A glycine, with no side chain to shield the backbone around it, sat just ahead of the first turn of a helix at one end of this binding site. The target was the IIB subunit of a PTS sugar transporter from Mediterraneibacter, and the binder was a nanobody, numbered here sequentially along its chain. All structures and outcomes below were computed, and remain plausible predictions that no experiment has checked.

Target sequence: MQGRPVKILIACGSGIATSTLAAQGVREICEERGIEAVIQKSNMSEVMSKASQVDIVFTTNMYREELPVPLMSVTALITGIGEEAVKKKCGDLLEEVASKI

Starting nanobody: QVQLVESGGGVVQTGDSLMLSCTVSGHTSSILFMGWFRQTPRKQREFVAAITRGNGRTIYGNSVKGRFTVSRDNAKNMVYLRMNSLKPEDTAVYFCAVLSDVDELDNWGGSGSYWGQGTQVTVSS

Co-folded model of the target and the binder:
């Protein structure tokens, strides 16, 4: 169904450790759902400029600007609090995005 | 209001294994991350490993990846560091730390962090 890997941007304000944990959680979701993906990391200041180059953006901070692609917070993947609900929402969104590419 | 006590340090030989333990007590409900740092006299404190309390995901410093394993027991409020294939350069004081603020995960220096007193690990050649 999917023609190419989903391009994912992970944006964090706290630096390398938070983006590493978020990417780990997103990779697990992709593996569980059978979704091929390529993950790129950035800081929050780069989100607007990089969003047009990816299919979906995940953040670990509040981001209030509109983007040309779907945006979702994945802080729960880092902290583990409320993670099951976020994993379901994240996986469903990734499947939807993958179906459109 | 959070207390940390490390144990398990000592003198070992190159190639040996050692396990450090850390008991965390006090007001622990807000703790999100538990981890290990190490310090030698001439270097800044180095990040070794951390584990998320809620989901068990782990992060390792590059110098220990593949040799050290961090784990935790949430029921006992303990965090562990298993150190395999020890080298003389692993000689340091090892500190247990906990963190309650996700925004400080990269620096552990703020008011949301608590630190133990450290335990000495010495690896002889």
């Amino acid at each position: 169904m999917q023609g190419r890997p989903v391009k994912i941007l992970i944006a964090c304000g706290s630096g390398i450790a938070t983006s590493t944990l978020a990417a780990q959680g997103v990779r697990e979701i992709c593996e569980e759902r059978g979704i091929e993906a390529v993950i790129q990391k950035s800081n929050m200041s780069e989100v607007m400029s990089k969003a047009s180059q990816v299919d979906i953006v995940f953040t670990t901070n509040m981001y209030r600007e509109e983007l040309p692609v779907p945006l979702m917070s994945v802080t729960a993947l880092i902290t583990g609090i409320g993670e099951e609900a976020v994993k379901k929402k994240c996986g469903d969104l990734l499947e939807e995005v993958a179906s459109k590419i | 209001q959070v207390q940390l006590v490390e144990s398990g340090g000592g003198v070992v030989q190159t190639g040996d294994s050692l396990m450090l333990s850390c008991t965390v007590s006090g007001h622990t409900s807000s703790i999100l991350f538990m981890g290990w740092f190490r310090q030698t006299p001439r270097k800044q404190r180095e990040f070794v490993a951390a584990i998320t309390r809620g989901n068990g995901r782990t992060i390792y410093g590059n110098s220990v990846k593949g040799r050290f394993t961090v784990s935790r027991d949430n029921a006992k409020n303990m965090v562990y560091l298993r150190m395999n294939s020890l080298k003389p350069e692993d000689t340091a004081v090892y500190f247990c730390a906990v963190l309650s603020d996700v925004d400080e995960l990269d620096n552990w220096g703020g008011s949301g962090s608590y630190w133990g007193q450290g335990t000495q690990v010495t690896v002889s050649s």

The site spanned the target helix running from I16 through E28 and a second stretch from L77 to K87. Each variant carried one nanobody mutation and was compared with the parent, the best design up to that point.

## D106Y in CDR3

Our model estimated that D106Y greatly diminished binding. The parent's D106 lay against target G15 and A17 and hydrogen-bonded to the backbone of I16 and A17. With tyrosine, no reliable pose emerged. The first turn of a helix exposes NH groups that suit a carboxylate, and a bulky, neutral ring was probably a poor substitute.

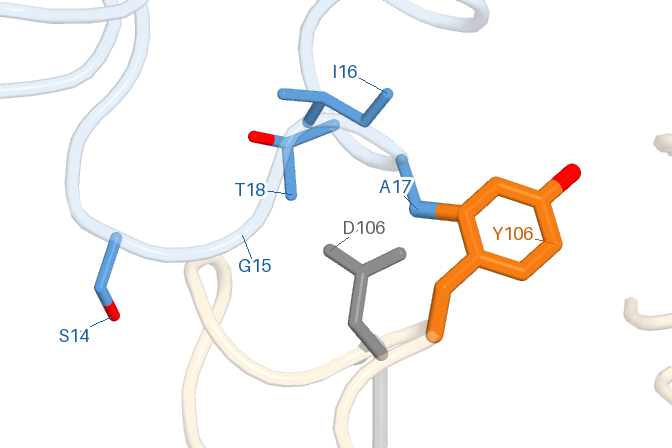
D106Y beside target S14 to T18, with the old side chain in gray, the new one in orange and target residues in blue. The close-ups each come from a single predicted structure, whose polar contacts are dashed; the description keeps to bonds found in a majority of the models.

## D106T in CDR3

Once D106T was introduced, the nanobody was predicted to bind much more loosely, and its placement became uncertain. Threonine is small and can cap a helix, but it lacks aspartate's charge and reach. Bulk alone therefore seemed unlikely to explain what this position required.

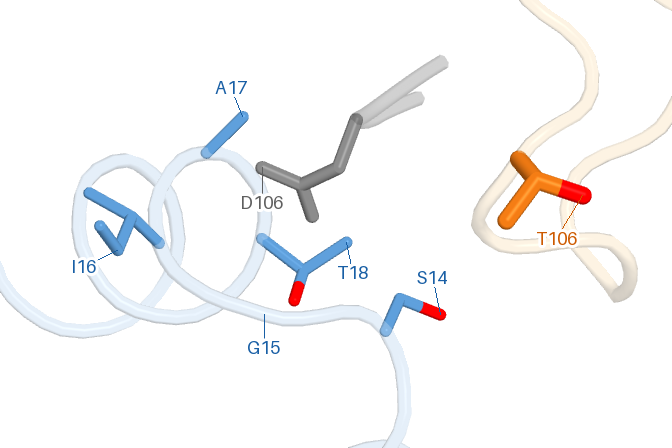
D106T laid onto the parent's pose, near target S14 to T18.

## R57N in CDR2

The R57N variant's predicted grip on the target was looser than before. R57 had formed salt bridges with target E28 and E83 and a hydrogen bond to the L77 backbone, despite the like charge of target K87 nearby. The variant had no dependable pose, but a short, neutral asparagine could hardly have bridged the glutamates.

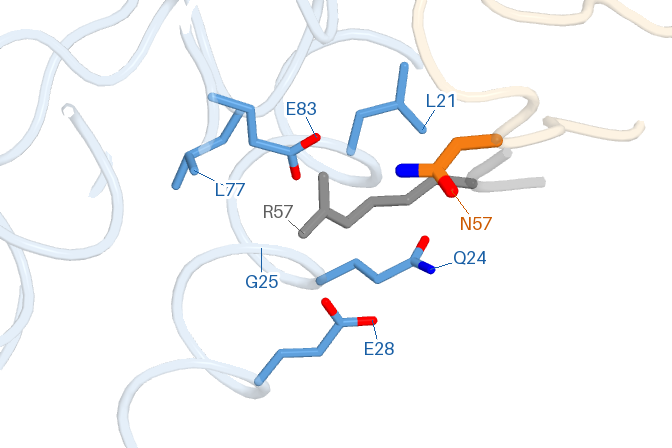
R57N with target residues including E28, L77 and E83.

## D106L in CDR3

The nanobody bearing D106L was expected to stick far worse than the parent, and the model could not place it confidently. Leucine resembles aspartate in shape but has no polar side-chain atoms. It presumably left the backbone of target I16 and A17 without a hydrogen-bond partner.

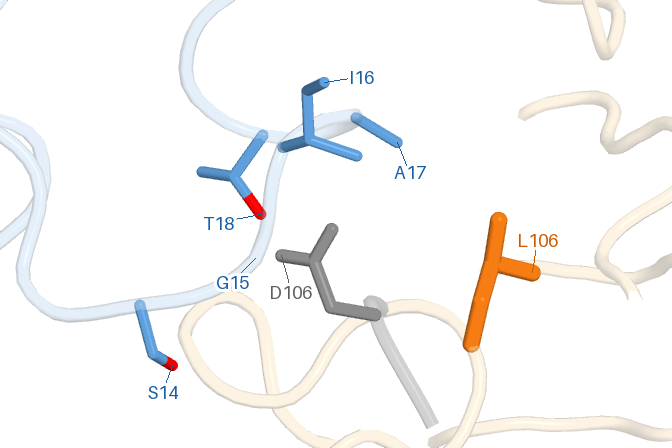
D106L next to target S14 to T18.

## D103N in CDR3

D103N likely left complex formation about the same. Neither aspartate nor asparagine held a steady target contact here, which may explain why this charge was dispensable. Nanobody D106 gained a hydrogen bond to target T18, without evident benefit, and the mutation was not kept.

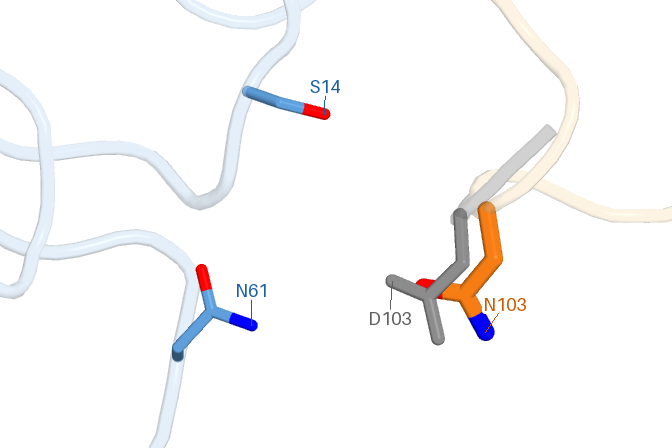
D103N with target S14 and N61.

## R57K in CDR2

The model estimated that R57K weakened binding, and it found no trustworthy pose. Lysine preserved the positive charge but offered a single amino group in place of arginine's broad guanidinium. Engaging target E28, E83 and the L77 backbone together probably required arginine's geometry as well as its charge.

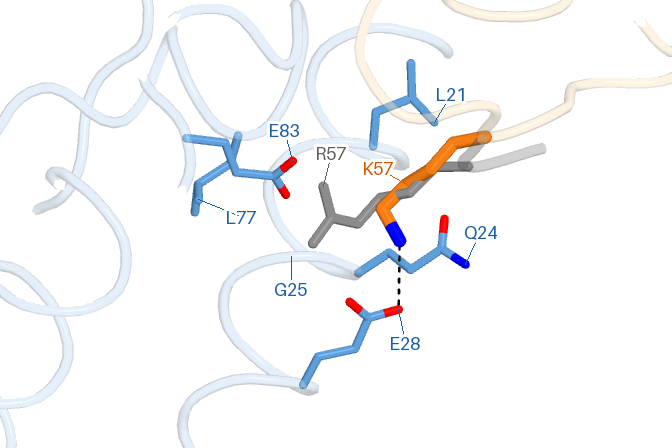
R57K among target residues including E28, L77 and E83.

## D106S in CDR3

With D106S in place, the nanobody was computed to bind more loosely, though the loss was smaller than with tyrosine, threonine or leucine. The pose was again unresolved. A small, unbranched hydroxyl side chain may have been easier to accommodate near target I16 and A17, yet it apparently could not replace the carboxylate.

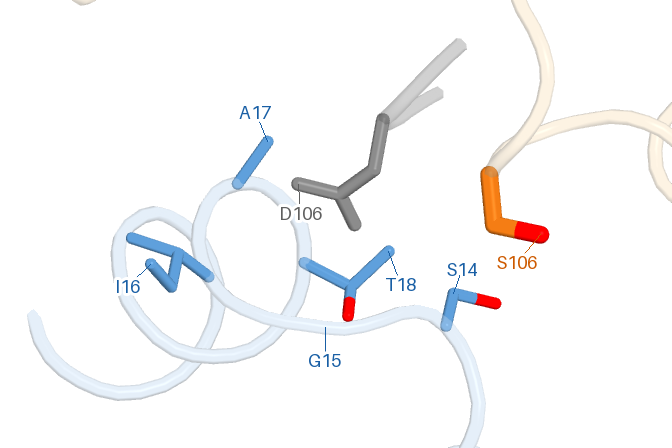
D106S superimposed on the parent's pose, beside target S14 to T18.

## V102I in CDR3

The V102I variant's modelled grip was about as tight as before. Valine had rested against target T79, whereas isoleucine rested against I78, and nanobody N55 lost its packing with target E83. The extra carbon seemed to redistribute contact without improving it, so valine stayed.

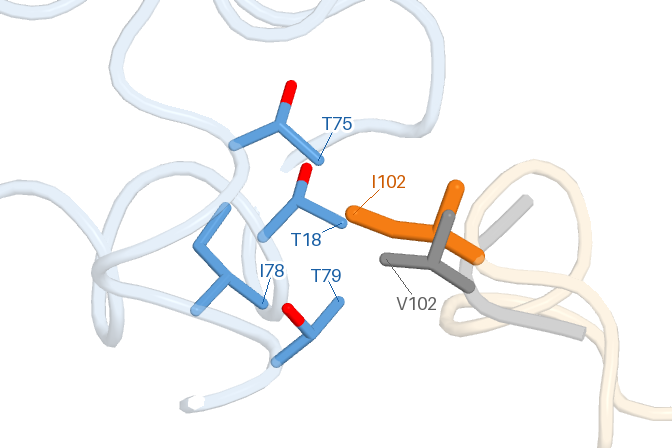
V102I near target T18, T75, I78 and T79.

## N55F in CDR2

The nanobody carrying N55F was predicted to stick less well than the parent. N55 had hydrogen-bonded to target E83 and the L77 backbone while nestling against G80 and E83. Phenylalanine gave no well-defined pose. Its ring cannot donate those bonds and may have been too large for this polar niche.

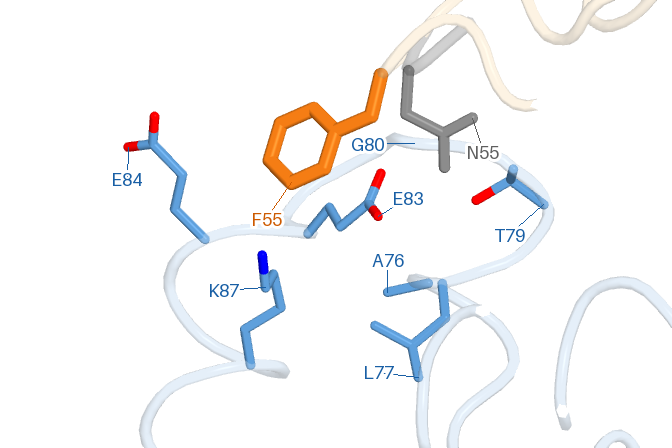
N55F with target residues including L77, G80 and E83.

## R57S in CDR2

R57S likely disfavored complex formation strongly, and left the binding arrangement undetermined. Serine has neither the charge nor the length to span target E28 and E83. As the shortest replacement tried here, it also fared worst, consistent with a need for reach.

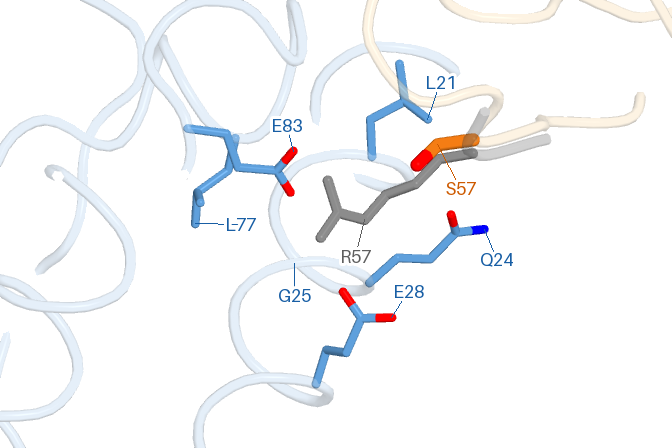
R57S with target residues including E28, L77 and E83.

## T52V in CDR2

Our model estimated that T52V boosted binding. Threonine had only grazed target L21 and I78, while valine settled against L21. The two side chains have nearly the same shape, so exchanging a hydroxyl for a methyl probably matched this nonpolar patch without crowding it. This variant became the parent.

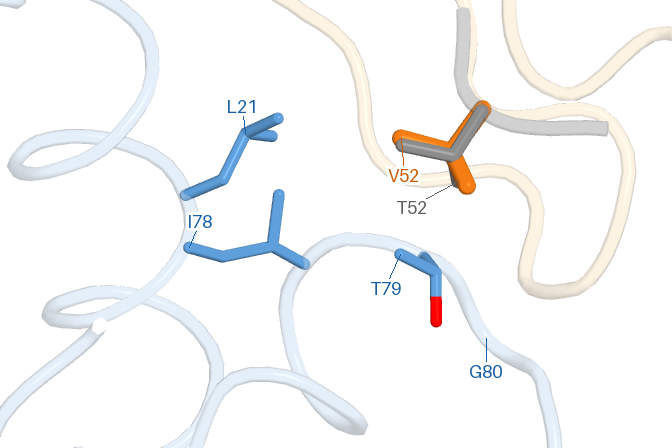
T52V beside target L21, I78, T79 and G80.

## V52L in CDR2

Once V52L was introduced, the nanobody was expected to bind far more loosely. Valine's contact with target L21 gave way to a complex the model could not define. Leucine is also nonpolar, but it is longer and branches farther out, suggesting that the space suited only a compact side chain. V52 was retained.

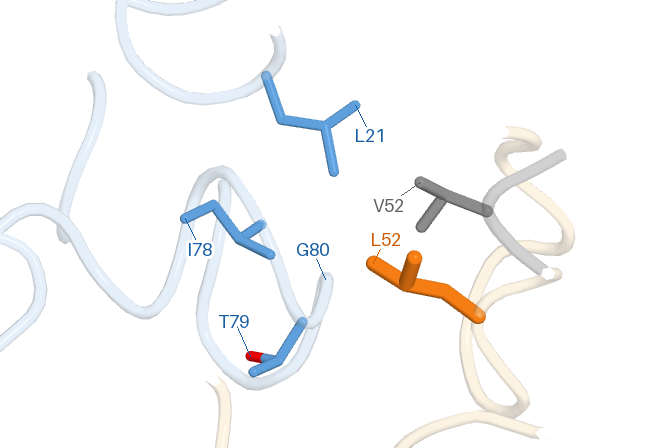
V52L beside target L21, I78, T79 and G80.

## G54F in CDR2

The G54F variant's predicted grip was tighter than the parent's. Glycine had merely brushed target T79, whereas phenylalanine lay against G80 and I81. Across the interface, nanobody D106 also gained contact with target S14. The ring probably covered unused surface, where a target glycine left room and an isoleucine supplied a nonpolar partner. F54 joined V52 in the new parent.

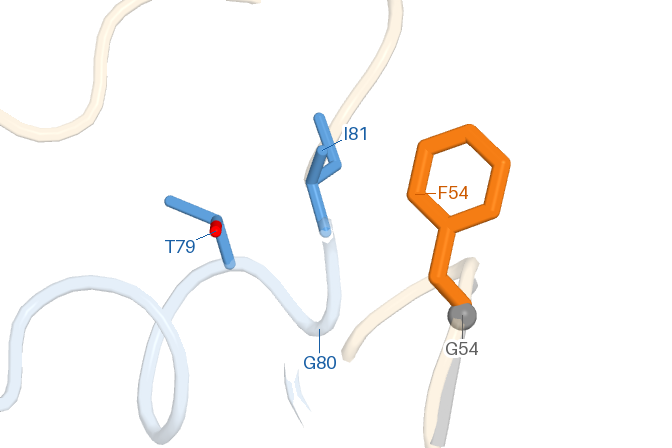
G54F next to target T79, G80 and I81.

## I59Y in CDR2

The nanobody bearing I59Y was computed to stick much worse than the parent. Isoleucine had fitted against target A17 and L21. Tyrosine instead contacted L21, Q24 and I78 and hydrogen-bonded to the I78 backbone, and the pose shifted.

Nanobody F33 now met target L21, and nanobody F37 and F47 met A17. However, nanobody L32 lost target T79 and I81, and V52 lost L21. The larger ring seemed to gain its contacts by displacing a better overall fit.

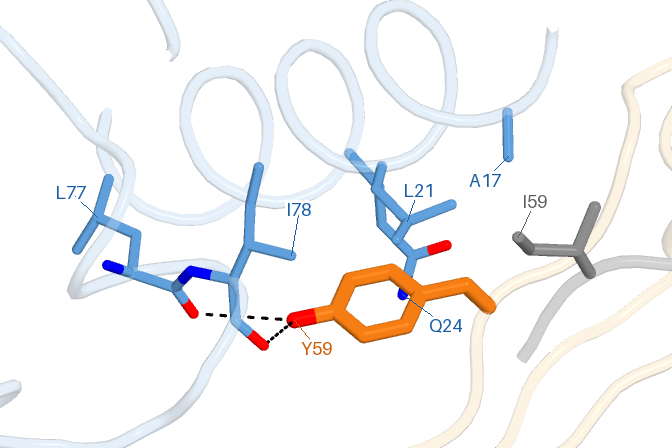
I59Y with target A17, L21, Q24, L77 and I78.

## L105Y in CDR3

L105Y likely disfavored complex formation by a wide margin. Leucine had sat against target A17 and T18, and tyrosine yielded no credible pose. A rigid, hydroxyl-tipped ring may have been too long to fit against this part of the helix.

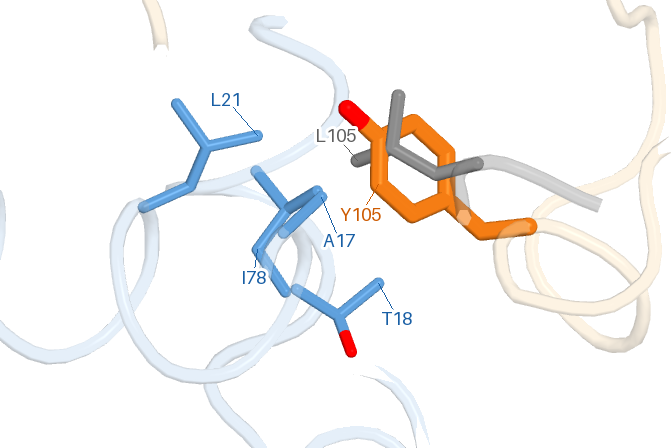
L105Y near target A17, T18, L21 and I78.

## L105F in CDR3

The model estimated that L105F reduced binding, though less severely than tyrosine had. Phenylalanine kept leucine's contacts with target A17 and T18 and also reached L21. Nanobody R57 gained contact with target Q24, and I59 exchanged target L21 for T20.

Meanwhile, nanobody D106 lost its contact with target S14 and its hydrogen bond to the A17 backbone. A ring at position 105 probably disturbed this neighboring anchor, and tyrosine's hydroxyl may have compounded the misfit. Leucine stayed.

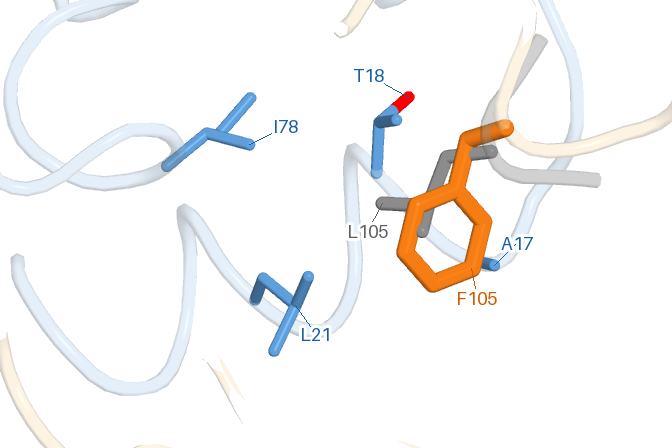
L105F near target A17, T18, L21 and I78.

## The resulting design

The best design combined T52V and G54F. It was predicted to bind far better than the starting nanobody, with moderate confidence in the modelled interface.

Final sequence: QVQLVESGGGVVQTGDSLMLSCTVSGHTSSILFMGWFRQTPRKQREFVAAIVRFNGRTIYGNSVKGRFTVSRDNAKNMVYLRMNSLKPEDTAVYFCAVLSDVDELDNWGGSGSYWGQGTQVTVSS

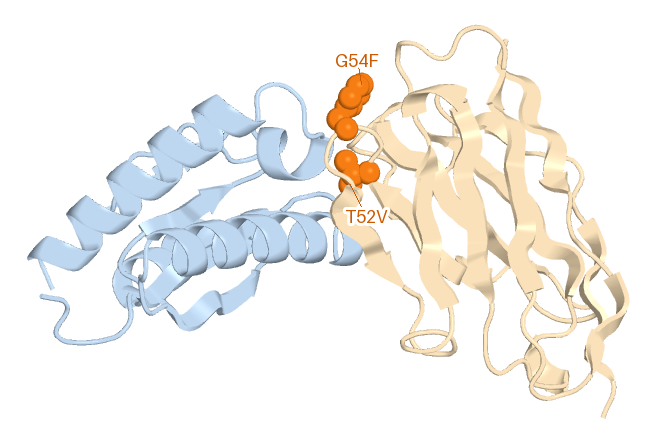
The whole final complex, with the target in pale blue, the nanobody in pale orange and side chains that differ from the start as orange spheres.

The predictions favored preserving the nanobody's polar anchors: aspartate at 106 for the backbone of target I16 and A17, arginine at 57 for target E28, E83 and the L77 backbone, and asparagine at 55 for L77 and E83. Every replacement tried at these positions lowered predicted binding, even lysine for arginine.

Between the anchors, they favored closely fitted aliphatic side chains: V52 against target L21, I59 against A17 and L21, and L105 against A17 and T18. Nanobody L32 and F33 added packing on target I78, T79 and I81, and the T58 backbone bonded to target Q24, although these positions were never varied. Position 102 tolerated valine or isoleucine, and 103 aspartate or asparagine.

An added aromatic ring was favored at nanobody position 54, over target G80 and I81. The changes to avoid, by these predictions, were rings at 55, 59, 105 or 106, a longer side chain at 52, and loss of the aspartate or arginine anchor.